The starting design was a 94-residue minibinder set against a type II toxin-antitoxin system PemK/MazF family toxin from Methanomethylophilus alvi.

Target sequence: MKMRYHPEVISRKNTPKKWEIWQADVVFEDNNGHKVRPVVVLKRCGDSYKVLEVTSQSARTAWDVSLHDPYYAGLTKSSVVKCSRIRTISMKSFTRICGILSNEDVASIESLGY

Starting binder sequence: QYPKKLVKKIFEKIFGDEEDQKLVEEFQKKVEKNKGLEKLMEKILKINNNGVDLEKIAKLLKKASKKNREIVIKFFSKKKQFRFYFAKKFGIPQ

Predicted structure:
């Protein structure tokens, strides 16, 4: 029996923090639906957060950062952070924490200006 | 009235909550005097309603006049993530 993660659990004590990876409900680019997928947290803006999407698809540009250590971050497979597209999502969209990026992977994203 | 809100909206939605008041004021004056630049910024805001897509912004900038492209790049490049991306995309020396 498993309890669902609620917005109230995401409170001052357990709020998404920079460089954490969370599962979150993200609207598709064309606004035709949405799917729960991993995101990297960048910053809080009121009741919303700026995040970067994580995908299992291969990196295509220098702004697609392949994670050196996805397992450290609580992911289960090879993962790419899409750094050319900064999403804004409601704090209500976060469903559960996966982990936090390794220092090496943070450095890779920081080298792009984040 | 509208041009003033447009630049503020861009700061809030695209850059987040931090503002450089001098930068906002400087850019606002350029937008008020230049309808082509105003339309370009409206398009940028519209395609970034739910976040920021650097590739889509770059595509819009490539279609803009050289003058307006350079103005927008200068404005956006005050933030590192835009500066690094646009430098690579448009071949601007760092």

All structures here were computed, and every statement about binding rests on a prediction, with nothing measured. Target residues are always marked as such, and all others belong to the binder.

The binder lay along a target strand, with N50, V52 and L54 making backbone-to-backbone hydrogen bonds to target T88, I86 and S84, respectively. V52 also packed against target I86, D53 against target R85, and L54 and E55 against target S84. Helix 6 supplied a second surface: K80, Q81 and F84 covered the target's C-terminal stretch from S111 to Y114, while Y85 and K88 rested on target W63. From helix 1, K13 made a backbone hydrogen bond to target K50.

The first mutant combined V52Y and Y85W. V52, in the binder's strand, had sat against target I86, and Y85 against target W63. The pair was predicted to weaken binding greatly. The mutant could not be placed reliably on the target, so its contacts were unknown. Both side chains had grown, which suggested crowding, but neither could be blamed alone. The starting sequence remained the working design.

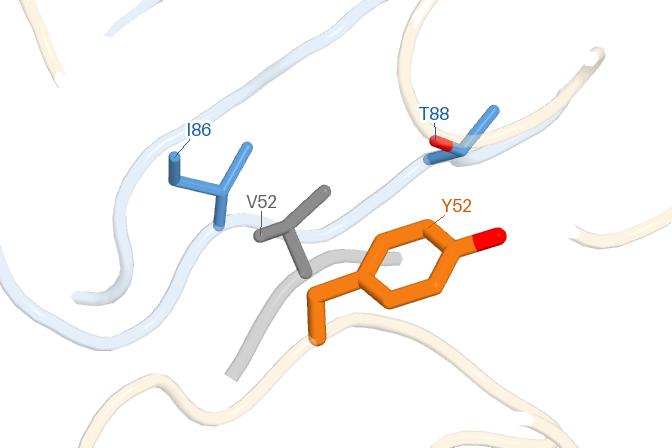
V52Y beside target I86 and T88, with the old side chain gray, the new one orange and target residues blue, as in all close-ups. Throughout, dashed lines are the polar contacts of just the one model drawn; a bond that most other predictions lack is treated as absent in the text.

V52R and D53Y changed neighbors in the strand. V52 had touched target I86, while D53 had lain against target R85 and near the like charge of target E29. The result was a large predicted loss, and no dependable docked structure emerged. Burying a charged arginine or removing an acid beside target R85 could each have been costly.

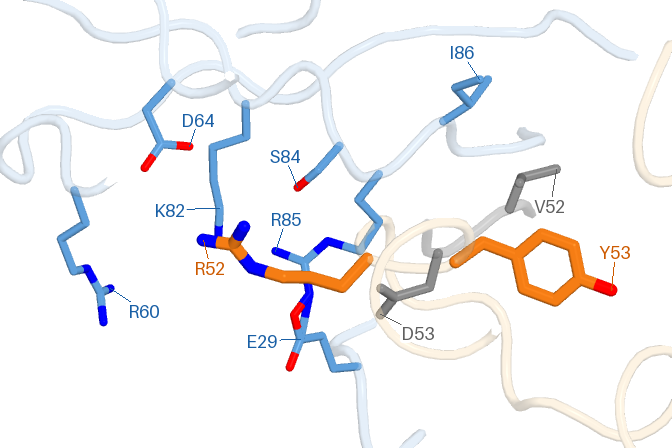
V52R and D53Y laid onto the earlier design's pose, with target residues including E29, R85 and I86.

Y85Q, made alone, replaced the helix 6 ring that had rested on target W63. This mutant was expected to be a much weaker binder. Its position on the target was uncertain, but here the loss belonged to a single substitution. A flexible, polar glutamine probably could not replace the broad face that tyrosine offered the tryptophan.

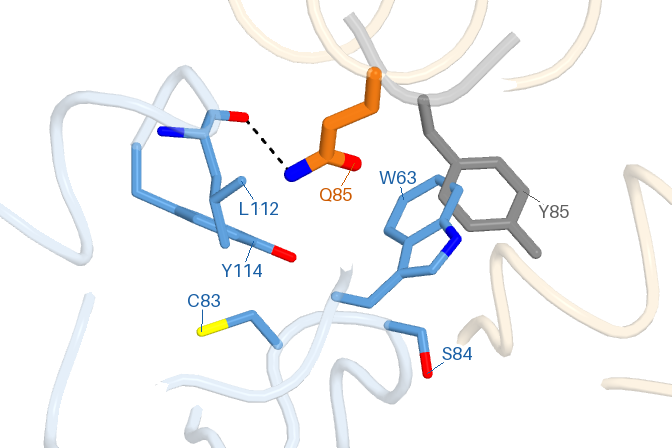
Y85Q with target W63, C83, S84, L112 and Y114.

F15Q came with E55Y. F15, in helix 1, had made no lasting contact with the target, and E55, in helix 4, had leaned on target S84. The combination was expected to reduce affinity. Q15 still made no regular contact and Y55 only grazed target S84, although Q81 gained a backbone bond with target G113 and D53 was no longer close to target E29. Poorer packing at position 55, or loss of a phenylalanine that supported the fold, might have outweighed these changes.

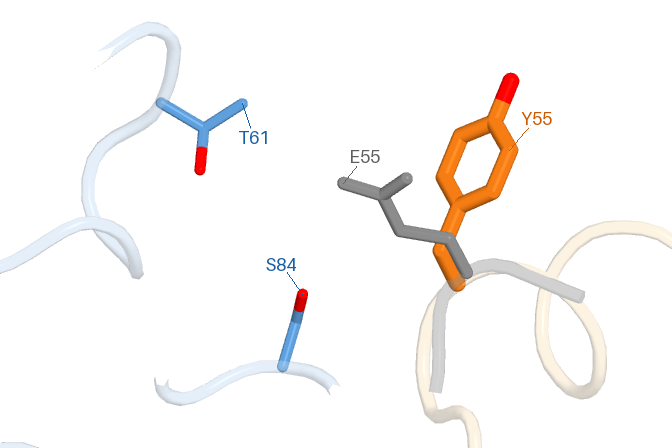
E55Y near target T61 and S84.

Q81Y put an aromatic ring in helix 6, where glutamine had touched target Y114. It was predicted to strengthen binding and was carried into the working design. Y81 kept that contact and also reached target I86, apparently bridging the target's strand and its C-terminal end. The added packing seemed to outweigh the loss of the bond from K13 to target K50 and a new approach of K79 to the like-charged target K43.

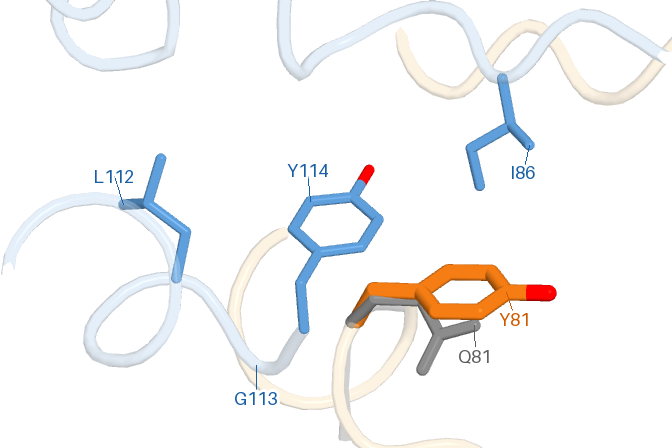
Q81Y among target I86, L112, G113 and Y114.

K9E and K88D reversed two charges. K9, in helix 1, had no regular partner on the target, whereas K88 had lain on target W63. The pair was predicted to be neutral and was not kept. E9 stayed out of contact and D88 still met target W63, suggesting that this contact did not require a positive charge. Backbone bonds also formed from K13 to target K50 and from Y81 to target G113, without evident benefit.

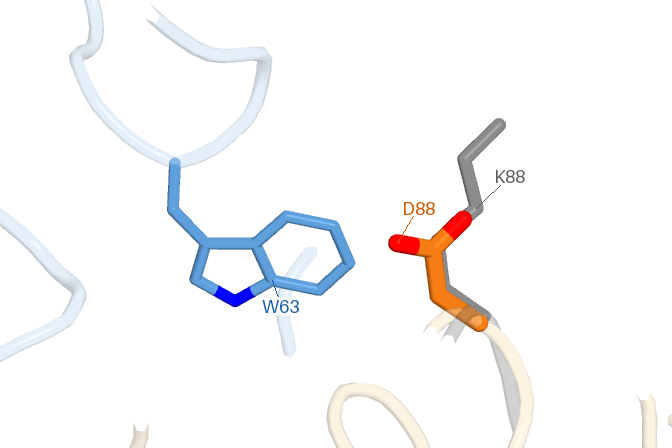
K88D beside target W63.

F84M and Y85A removed adjacent rings from helix 6. F84 had covered target S111, L112 and G113, and Y85 had covered target W63. Together they were predicted to be strongly deleterious. M84 reached only target L112, while A85 still touched target W63 with a far smaller side chain. N50 also traded a hydrogen bond to target N31 for a backbone bond to target R87. Lost aromatic surface was the likely cause, in line with Y85Q, though each substitution's share was unknown.

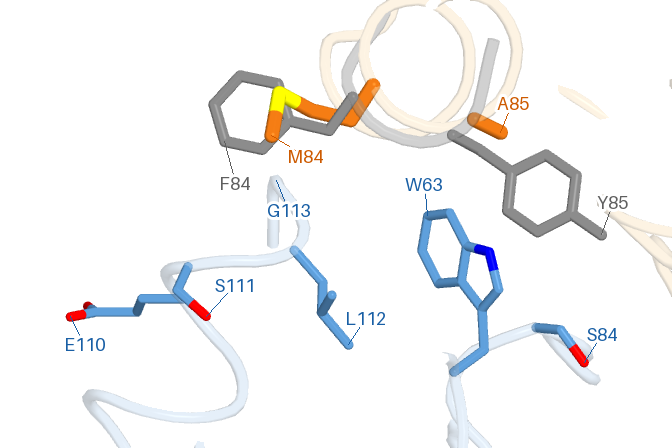
F84M and Y85A with target residues including W63, S111, L112 and G113.

P3I in helix 1 was paired with E18D in the following loop. Neither original residue had engaged the target consistently. The mutant was expected to enhance affinity, and both substitutions joined Q81Y in the working design. D18 formed a salt bridge with target K43, while I3 stayed out of contact. K13 and I14 gained backbone bonds to target K50, L54 gained packing on target I86, and K79 no longer sat close to target K43. The shorter acid may have placed its charge better, but replacing proline could also have steadied helix 1, and the two effects were not separated.

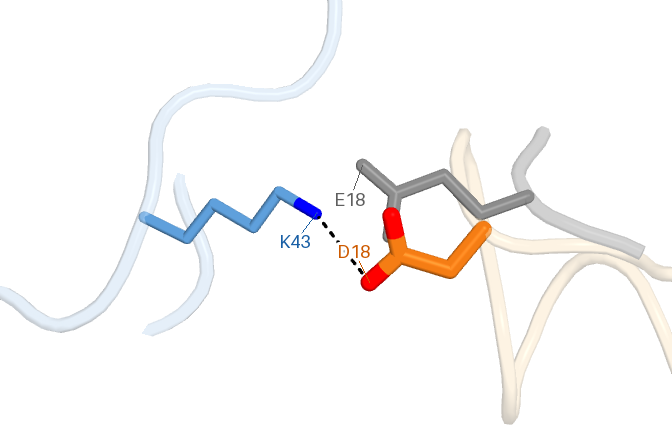
E18D beside target K43.

K13Q altered a helix 1 residue that had made a backbone hydrogen bond to target K50. Predicted binding was essentially unchanged, so lysine stayed. Q13 kept the bond, as suits an interaction made through the main chain, although neighboring I14 lost its own bond to that target residue.

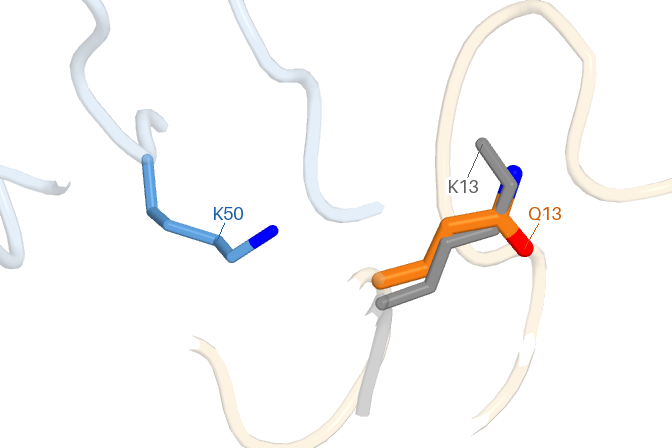
K13Q beside target K50.

V52W and Y81V enlarged one side chain and shrank another. Both original residues had packed on target I86, and Y81 had also touched target Y114 and, by this stage, bonded to the backbone of target G113. A large loss of affinity was predicted. W52 kept its backbone bond to target I86 but lost the packing, V81 retained only target Y114, and I14 lost its bond to target K50. Bulk at one position apparently could not stand in for bulk at the other.

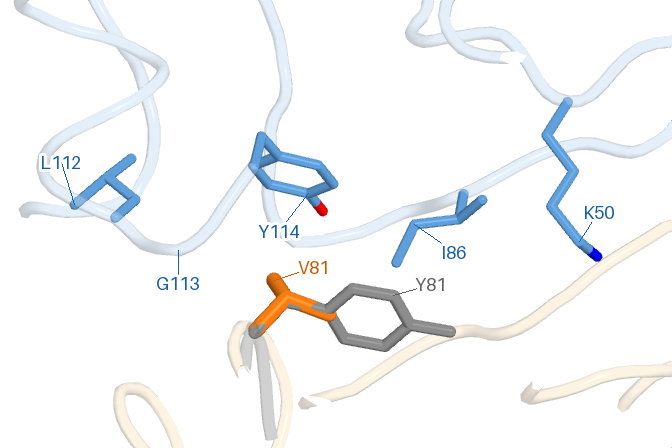
Y81V with target K50, I86, L112, G113 and Y114.

F84K and K88E changed the helix 6 residues that had lain over target S111 to G113 and target W63, respectively. This mutant was expected to be a weaker binder. Yet K84 kept the phenylalanine's partners and added target W63, to which E88 made a hydrogen bond. L54 also reached target W63 and Y81 packed on target G113, while I14 lost its bond to target K50. The contacts alone did not explain the result, though partly burying a charge in place of a nonpolar ring might have.

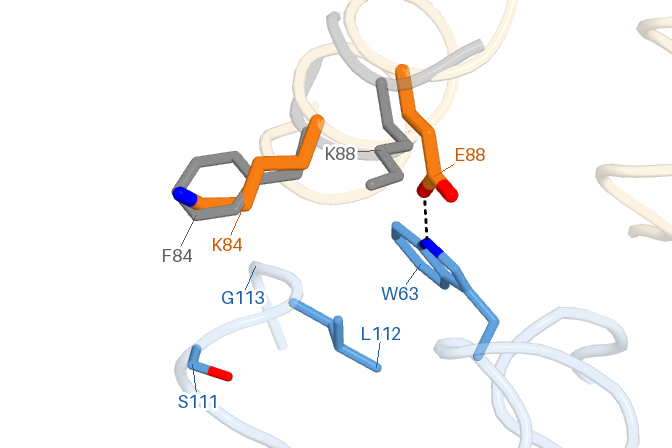
F84K and K88E with target W63, S111, L112 and G113.

E12R was tried with K56S. E12, in helix 1, had merely brushed target K50, while K56, in helix 4, had formed a salt bridge with target E29. The pair was expected to leave affinity about the same and was set aside. Neither new residue held a contact with the target. The bridge therefore seemed dispensable, as ion pairs often are when water competes for their charges.

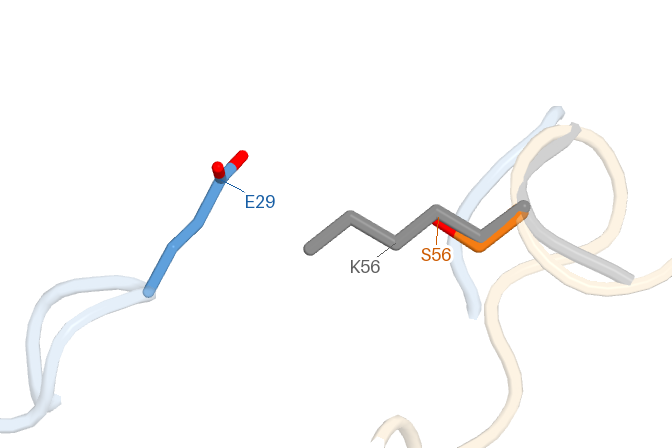
K56S near target E29.

L54Y enlarged a helix 4 residue that had packed on target S84 and I86 and bonded to the backbone of the former. It was predicted to weaken binding sharply. Y54 nevertheless kept those contacts, reached target W63 and hydrogen-bonded to target Y114. Elsewhere, V52 lost its packing on target I86 and I14 its bond to target K50, while target K43 gained both a salt bridge with D17 and a like-charged neighbor in K79. The ring probably disturbed a site that leucine already filled, so that extra contacts came with a poorer fit.

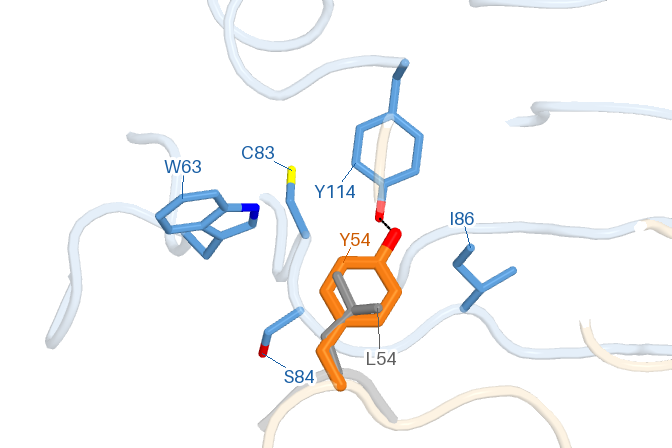
L54Y among target W63, C83, S84, I86 and Y114.

K22E reversed a charge in helix 2, where lysine had no persistent target contact. It was predicted to be neutral and was not adopted. E22 found no partner either, presumably because it lay too far from the interface.

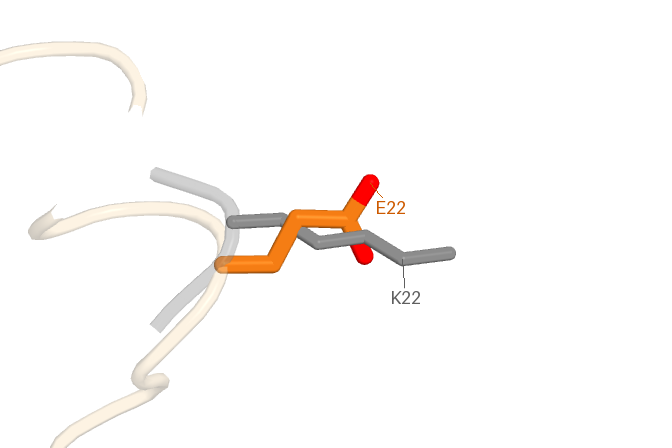
K22E, with no target residue close enough to be drawn.

N48S accompanied Y85F. N48, in helix 3, had not engaged the target, and Y85 had rested on target W63. Neither gain nor loss was predicted, and the working design stood. S48 remained out of contact and F85 preserved the packing, while K79 moved near target K43. Set beside Y85Q, this suggested that the ring mattered at position 85 and the hydroxyl added little.

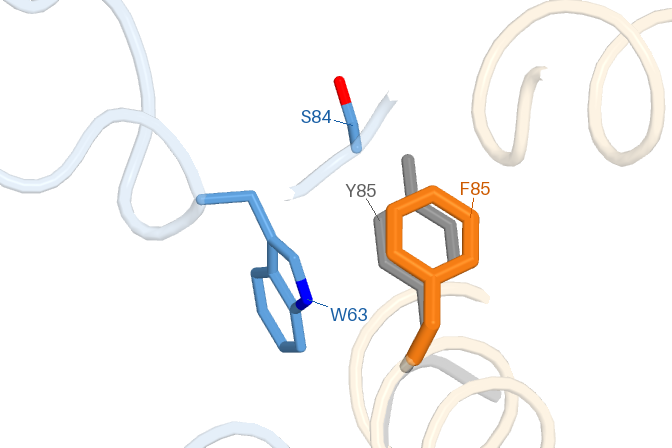
Y85F beside target W63 and S84.

K5E placed an acid in helix 1, at a position with no stable target partner. Affinity was expected to hold level, and the substitution was dropped. E5 made no contact of its own. The bond from I14 to target K50 disappeared, hinting, as with K13Q, that it contributed little.

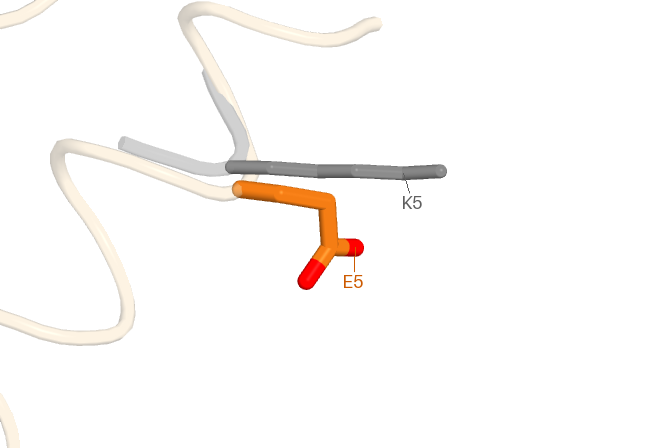
K5E, with no target residue within drawing distance.

Y81L and Y85G replaced two tyrosines in helix 6. Y81 had spanned target I86 and Y114 and bonded to target G113, and Y85 had lain on target W63. The mutant was predicted to be highly deleterious. L81 touched target L112 and Y114 and made a backbone bond to target W63, but lost target I86, and G85 hardly reached target W63. L54 and E55 moved onto that tryptophan, while backbone bonds to target K50 and T88 were lost. Removing both rings, with glycine perhaps also loosening the helix, seemed to have shifted the whole interface.

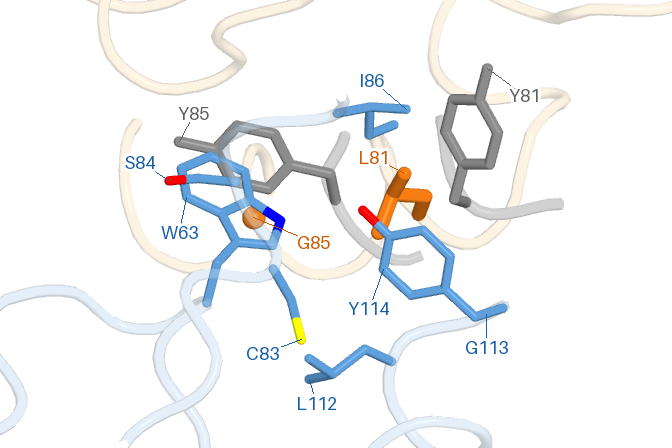
Y81L and Y85G with target residues including W63, I86, L112 and Y114.

F84Y added a hydroxyl to the ring that had covered target S111, L112 and G113. It was expected to be an equally good binder, and phenylalanine was retained. Y84 covered the same residues, although I14 lost its bond to target K50. The shared ring probably did the work, with room to spare for the hydroxyl.

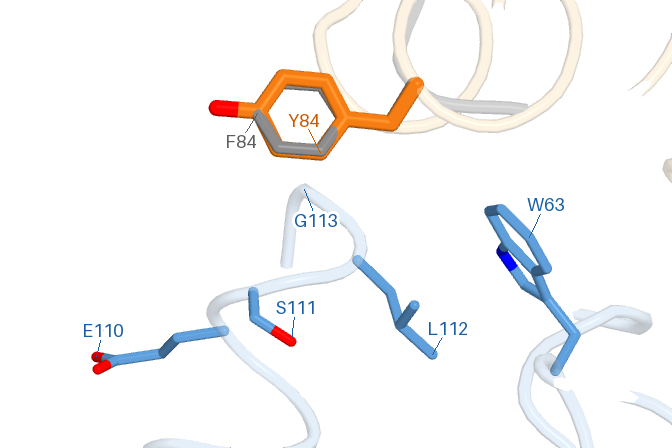
F84Y with target W63, E110, S111, L112 and G113.

F82V was combined with Y85F in helix 6. F82 had no consistent target contact, while Y85 had packed against target W63. The pair was predicted to be neutral and was not carried forward. V82 stayed out of contact and F85 again met target W63, supporting the view that either ring served. I14 lost its bond to target K50 and L54 its packing on target I86, at no apparent cost.

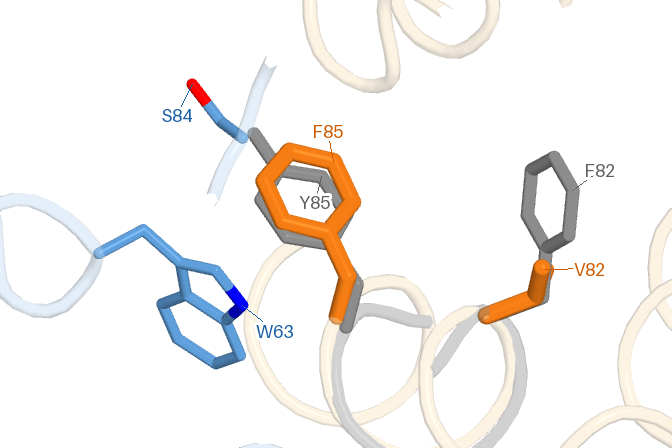
Y85F and F82V with target W63 and S84.

The best design overall carried P3I, E18D and Q81Y. It was predicted to bind more strongly than the starting design, and its interface was modelled with confidence.

Final binder sequence: QYIKKLVKKIFEKIFGDDEDQKLVEEFQKKVEKNKGLEKLMEKILKINNNGVDLEKIAKLLKKASKKNREIVIKFFSKKKYFRFYFAKKFGIPQ

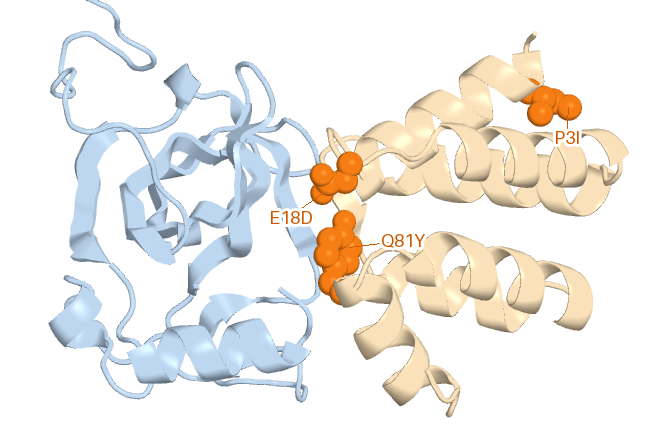
The whole final complex, with the target pale blue, the binder pale orange and the side chains that differ from the start as orange spheres.

The predictions favored a binder that paired its backbone with target S84, I86 and T88 and kept aliphatic side chains of modest size along that pairing, as at V52 and L54. Beside this, they favored an aromatic face on helix 6: tyrosine at 81 to span target I86 and Y114, phenylalanine or tyrosine at 84 over target S111 to G113, and either of those rings at 85 against target W63. At the edge, aspartate at 18 facing target K43 was favored, though only tested together with I3. The final model also held salt bridges from D53 to target R85, E55 to target R60 and K56 to target E29, the last apparently optional. Charge changes at positions 5, 9, 12, 13, 22 and 88 could be accommodated with little predicted effect.

The clearest things to avoid were tyrosine at 54 and loss of the ring at 85, each a large predicted loss on its own. Bulky residues at 52, aliphatic residues at 81, nonaromatic residues at 84, tryptophan at 85 and tyrosine at 55 were also disfavored, though only seen in paired substitutions. Overall, the predictions favored a snug, uncrowded strand pairing flanked by well-fitted aromatic rings.